Student: The target is HlyB, a type I secretion system ATPase from Pseudomonas syringae group genomosp. 3.

Target sequence: MNDSEIGTQAPENAPRIDTGLASLVMLARFHQVAASPEQLAHEFGSPDQSLSQDSLLLAARKLGLKAKAAKTTTERLDRTPLPAIAADNNGGFFIIARLDQGKALIHDPLAQRPEVVTFEALQARWTGQLLLIRSEAGTPGESSREALQK

Starting minibinder: SKEYFREIKKFKKLLKKKGFDPDEQSFFIFMYLILQELYEKNKKKFYKSPEEILKIILEIVDEFKE

Computed backbone of the complex, before any changes:
């Protein structure tokens, strides 16, 4: 990988890992949808830049997933469908996978393992912005929507 | 690959045998995918035992109770 003087290489060994793209690919796999990180980066990315939130939403929809941005708080996360992609204060993204007992299980694509963090620690790194990613298959909500029209 | 698919099947069977409900099974499958990616990224040997994978997941889950 080329080095800092060219300024285009991922390696300055800050890993050139697009954490948003990596998180999206993981969510796609969870929903049993094929996703090529290279194709998504080529189609939705810009040279030398990670995908923006808007590009991640577009990419998810291209894969056939339902995707929506939401702003919320740790106190309201228990009402939020998980796993979901969370925007990090550092400009990257990570996954919030589960909540229990005032703690959250998260997975940062840069980390060496999933981590259990307190809500305080989560608040310190998380902007409150989520990308909600759902499968279109098995959308019982279509039936529920019809029932609500009664 | 087929090897990973077969291992996921074994893992799902273990989860059902242990009596986890569908929501827990779904979460543990997601954890399985995370762990598999981490091992591949770090060029570590893929876990071969559903019991080993479940043990790791349960250790992580136990951190919620501490």
């Amino acid at each position: 990988m080329n080095d800092s003087e060219i300024g285009t290489q991922a390696p300055e060994n800050a890993p050139r890992i697009d954490t948003g793209l990596a998180s999206l690919v993981m969510l796609a796999r969870f929903h049993q949808v094929a996703a090529s990180p290279e194709q998504l980066a080529h189609e939705f990315g810009s040279p030398d830049q990670s995908l923006s939130q808007d590009s991640l939403l577009l990419a998810a929809r291209k894969l056939g997933l339902k995707a929506k941005a939401a702003k919320t708080t740790t106190e309201r996360l228990d009402r939020t469908p998980l796993p979901a992609i969370a925007a990090d204060n550092n400009g990257g993204f990570f996954i919030i996978a589960r909540l229990d007992q005032g703690k959250a299980l998260i997975h940062d694509p840069l980390a060496q393992r999933p981590e259990v963090v307190t809500f305080e620690a989560l608040q310190a790194r998380w902007t409150g912005q989520l990308l909600l990613i759902r499968s279109e298959a098995g959308t019982p909500g279509e039936s529920s929507r019809e029932a609500l029209q009664k | 690959s087929k090897e990973y698919f077969r291992e996921i099947k074994k893992f799902k069977k273990l989860l059902k045998k242990k009596g986890f409900d569908p929501d827990e099974q779904s979460f543990f499958i997601f954890m399985y995918l995370i762990l598999q990616e981490l091992y591949e990224k770090n060029k570590k040997k893929f876990y071969k035992s559903p019991e080993e994978i479940l043990k790791i997941i349960l250790e992580i889950v136990d951190e919620f109770k501490e």

Tutor: Every structure and outcome here comes from computational prediction, with no binding measured in an experiment.

Student: The first step is F to Y at position 30, in the binder's second helix. What happens?

Tutor: The phenylalanine sits among the target's M26, L27, F30, P83, I95 and A97. Predicted binding is much weaker. Tyrosine keeps those neighbors, so its hydroxyl is probably unwelcome in this nonpolar pocket.

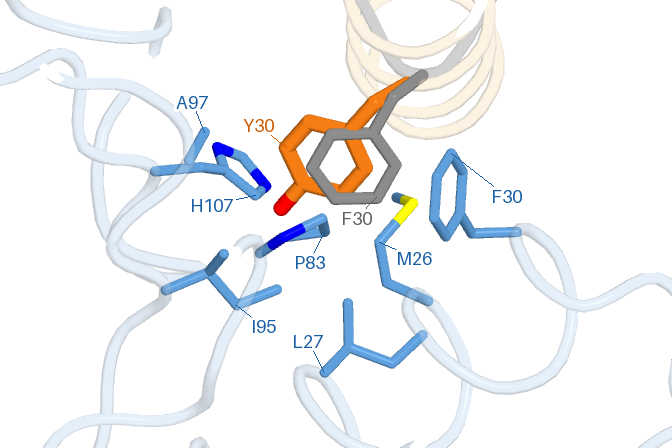
F to Y at position 30 beside target M26, F30 and P83, with the old side chain gray, the new one orange and target residues blue. Here and below, any dashes link polar atoms that lie close in one sampled model; some don't hold up in repeat predictions, and the text doesn't count them.

Student: What about F to L at position 64, in the third helix?

Tutor: That ring lies against the target's D100, K103, A104, L105 and V116. The design ranks better and becomes the baseline. Leucine keeps these contacts and adds target R98, while binder I60 reaches target L105. A branched side chain may fit these strands more comfortably.

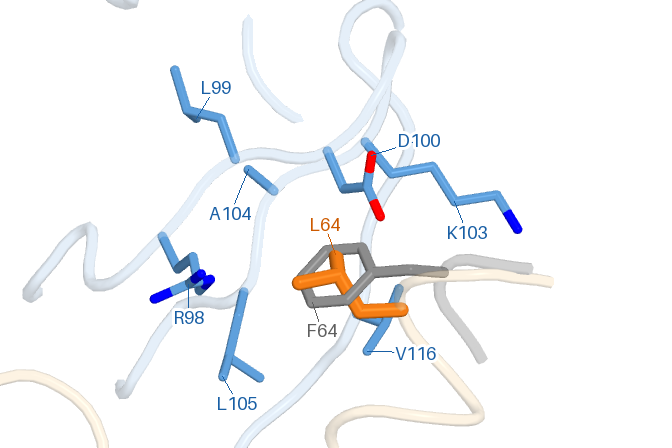
F to L at position 64, with target R98, K103, L105 and V116.

Student: Next come F to Q at position 27, E to Y at position 37 and K to H at position 65.

Tutor: Binder F27 touches target R98 and L105, E37 touches target M26, and K65 grazes target D100. The predicted loss is large. Q27 and H65 hydrogen-bond to target R98 and D100 respectively, and Y37 meets target A22, V25 and M26. However, the binder shifts and its F30 loses target M26, so the new contacts may come at the expense of overall fit.

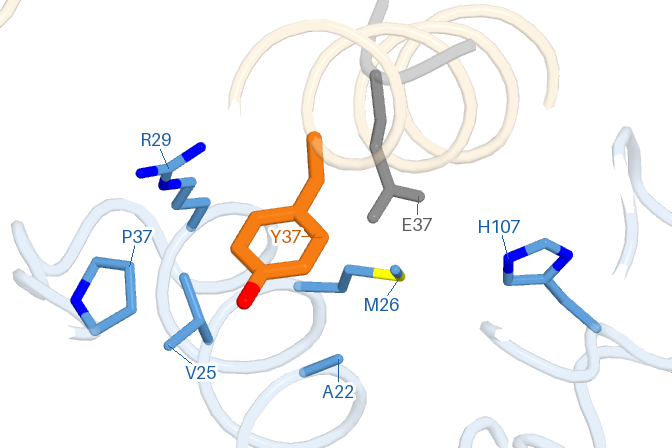
E to Y at position 37, near target A22, V25 and M26.

Student: And Y to L at position 4, in the first helix?

Tutor: The tyrosine rests against target R29. This ranks far worse, and the binder cannot be placed reliably. Perhaps the ring supports the arginine, or the binder's own fold, in a way leucine cannot.

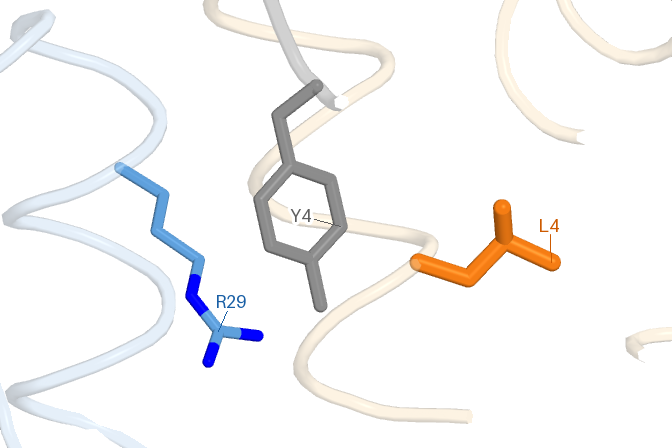
Y to L at position 4 near target R29, with the variant overlaid on the earlier pose.

Student: How about F to Y at position 5 with F to Y at position 30?

Tutor: Binder F5 brushes target Q32, and binder F30 fills the nonpolar pocket. Predicted binding is far weaker, with the placement uncertain. Y30 was costly alone, so this says little about Y5.

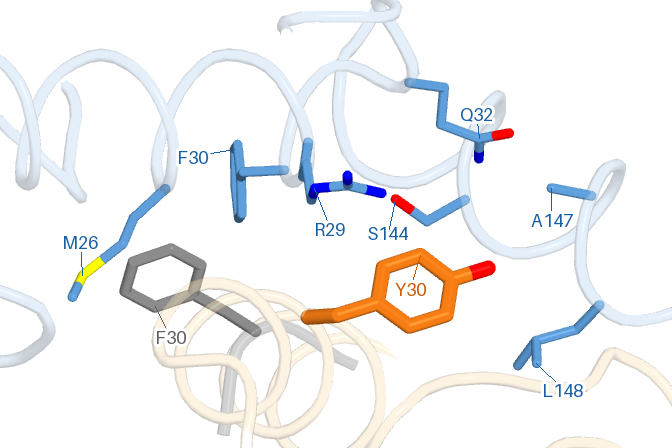
F to Y at position 30, shown with target M26, R29, F30 and Q32.

Student: Suppose F to Y at position 30 comes with L to T at position 38 and E to N at position 63.

Tutor: Besides the pocket residue, that changes L38, against target H107 and Q112, and E63, against target V116. The result is a large predicted loss. T38 keeps only Q112, and N63 makes a backbone hydrogen bond to target K103. The hydroxyl in the pocket could again be explanation enough.

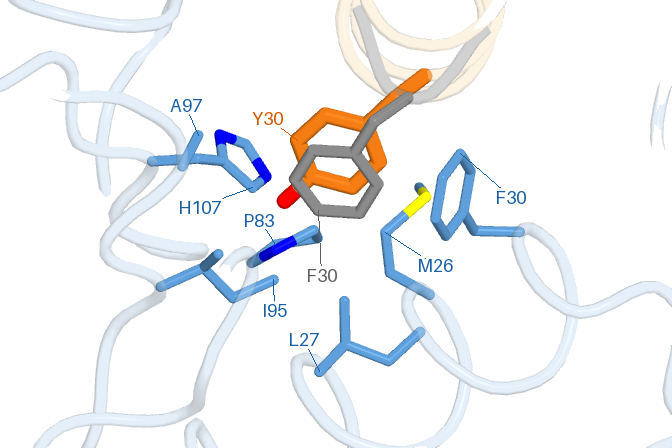
F to Y at position 30, among target L27, P83, I95 and A97.

Student: What of S to R at position 26, I to T at position 29 and F to L at position 30?

Tutor: Binder S26 grazes target F30, I29 leans on it, and binder F30 occupies the pocket beside it. Predicted binding is stronger, and all three replacements enter the baseline. R26 now lies against target F30, T29 has no lasting contact, and L30 touches target F30, P83 and A97. Binder D23 takes over from E24 in a salt bridge to target R98. Leucine plausibly suits the pocket by staying nonpolar, but the credit cannot be divided.

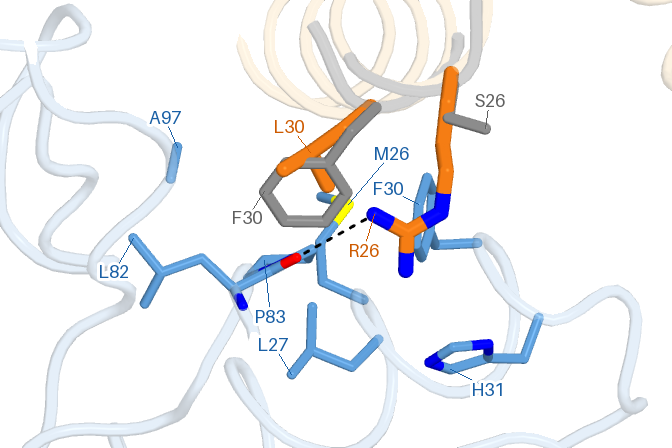
F to L at position 30 and S to R at position 26, by target F30, L82 and P83.

Student: Then L to H at position 30, L to M at position 35 and E to N at position 66?

Tutor: Binder L30 is in the pocket, L35 touches target P114, and E66 skims target K103. The variant ranks much worse. H30 loses target A97, M35 lets go of P114, and N66 still only skims K103. Polarity in the pocket is a likely cause, though it is not isolated here.

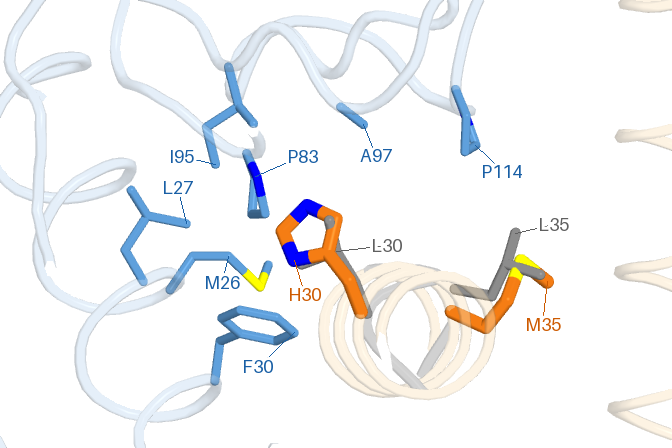
L to H at position 30 and L to M at position 35, with target F30, A97 and P114.

Student: Now E to K at position 63, L to A at position 64 and K to S at position 65.

Tutor: Binder E63 pairs with target R113 and touches V116, L64 covers the strands around target L105, and K65 brushes target D100. Predicted binding is weaker. K63 loses its contacts, A64 retains only V116, and S65 stays marginal. Reversing a charge near arginine and removing hydrophobic bulk could both contribute.

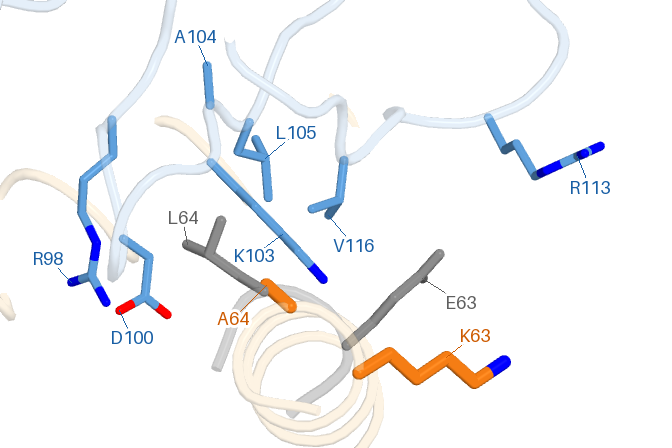
L to A at position 64 and E to K at position 63, near target L105, R113 and V116.

Student: What follows from M to L at position 31 and L to V at position 33?

Tutor: Binder M31 contacts target L105 and P114, while L33 contacts target M26, R29 and F30. This is a predicted gain, and both join the baseline. L31 keeps only L105, and V33 keeps the same partners. Binder T29 now reaches target F30, and E37 forms a salt bridge with target R29. The more compact side chains may let the helix settle better.

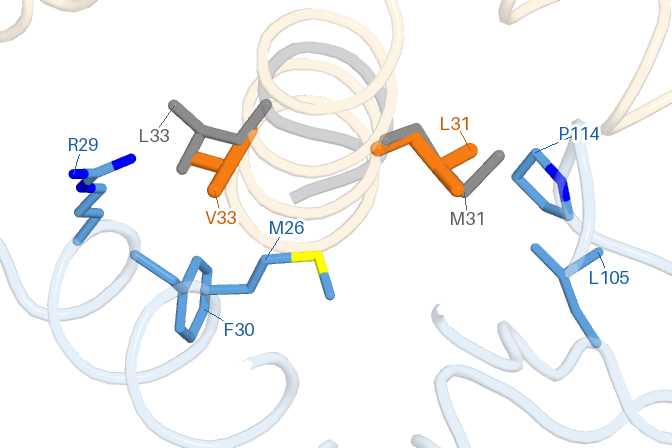
L to V at position 33 and M to L at position 31, beside target M26, R29, F30 and L105.

Student: And F to L at position 27, K to L at position 65 and E to S at position 66?

Tutor: Binder F27 lies on target R98 and L105, K65 grazes target D100 and K103, and E66 has a backbone hydrogen bond to K103. The ranking is about the same, so the baseline stays. L27 keeps only R98, L65 touches D100, and S66 preserves the bond. Binder L31 picks up target P114, possibly compensating.

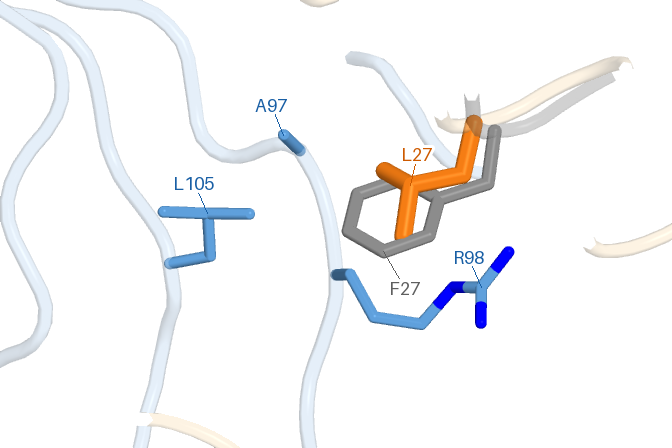
F to L at position 27, by target A97, R98 and L105.

Student: What about L to N at position 30, K to R at position 41 and I to V at position 60?

Tutor: Binder L30 sits in the pocket, K41 hydrogen-bonds to the backbone of target P109, and I60 touches target L105 and P114. Predicted binding is much weaker, and no dependable arrangement emerges. A polar amide in the pocket is suspect, but the other replacements may matter too.

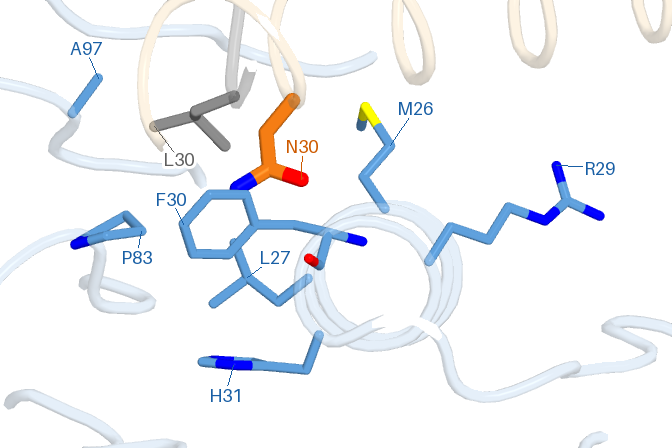
L to N at position 30 near target F30, P83 and A97, with the variant overlaid on the earlier pose.

Student: How does S to D at position 1 fare?

Tutor: This terminal serine has no consistent contact with the target. The design ranks far worse, with its position on the target unresolved. The contacts do not explain why.

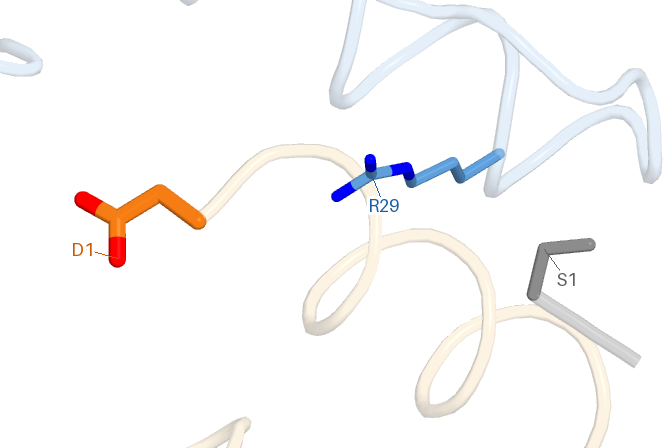
S to D at position 1 with target R29, the variant overlaid on the earlier pose.

Student: And S to D at position 1 together with F to I at position 20?

Tutor: Neither loop residue touches the target steadily. There is a predicted loss, less severe than with D1 alone. The new residues also stay clear, and binder D23 loses its salt bridge to target R98. Any effect is presumably indirect.

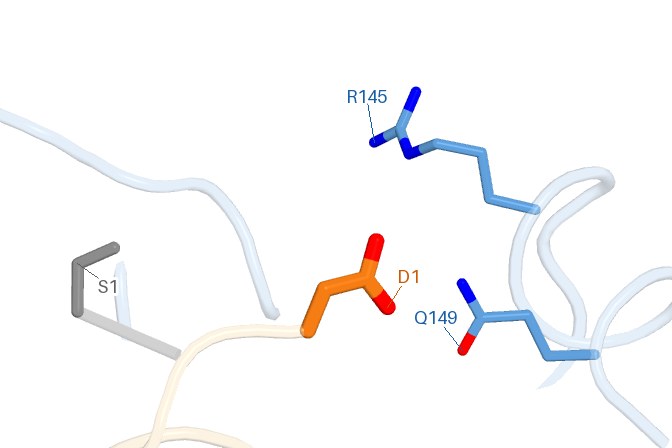
S to D at position 1 with target R145 and Q149, the old binder overlaid on the new pose.

Student: Next are K to R at position 12, F to L at position 27 and K to S at position 45.

Tutor: Binder K12 skims target Q32, F27 meets target R98 and L105, and K45 has no stable partner. Predicted binding is essentially unchanged, and the baseline stands. R12 and S45 remain peripheral. L27 again keeps only R98 as binder L31 gains target P114, suggesting the ring is dispensable.

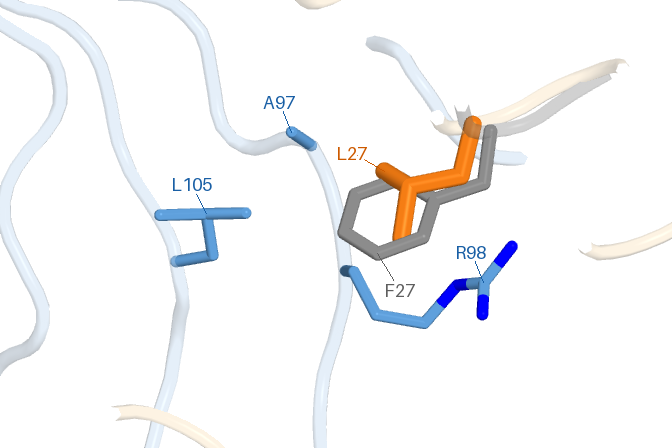
F to L at position 27, alongside target R98 and L105.

Student: What about L to I at position 38?

Tutor: The leucine rests on target H107 and Q112. The variant ranks about level and is not carried forward. Isoleucine adds target R113, and binder N42 hydrogen-bonds to Q112, yet the extra contacts bring no clear benefit. Either branched shape seems acceptable.

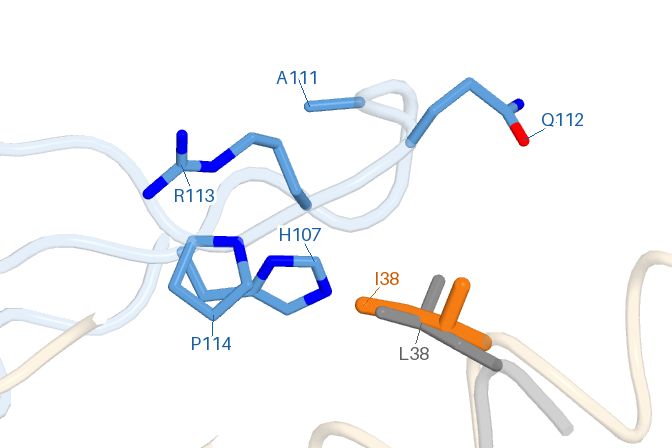
L to I at position 38, near target H107, Q112 and R113.

Student: Which design is best overall, and what does this target want?

Tutor: The baseline carrying R26, T29, L30, L31, V33 and L64 ranks far better than the start, with a confidently predicted interface.

Final sequence: SKEYFREIKKFKKLLKKKGFDPDEQRFFTLLYVILQELYEKNKKKFYKSPEEILKIILEIVDELKE

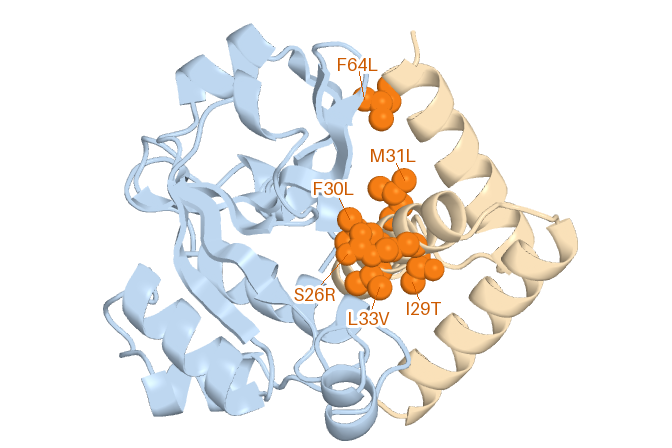
The final complex, with the target pale blue, the binder pale orange and side chains that differ from the start as orange spheres.

Tutor: The predictions favor a nonpolar core along the binder's second helix: leucine at 30 against target F30, P83 and A97, compact hydrophobic residues at 31 and 33, and I34 against target M26, H107 and P114. Position 27 accepts phenylalanine or leucine, and 38 leucine or isoleucine. On the third helix, they favor leucine at 64, with I60 nearby, covering the strands around target L105.

Around this core, the best model pairs binder D23, E37 and E63 with target R98, R29 and R113 respectively. Binder R26 and K41 hydrogen-bond to the target's backbone, and Y4 rests on target R29.

The predictions argue against polar groups at 30, most clearly tyrosine, and against leucine at 4 or aspartate at 1. Shrinking position 64 to alanine while reversing the charge at 63 is also disfavored, although those effects were not separated.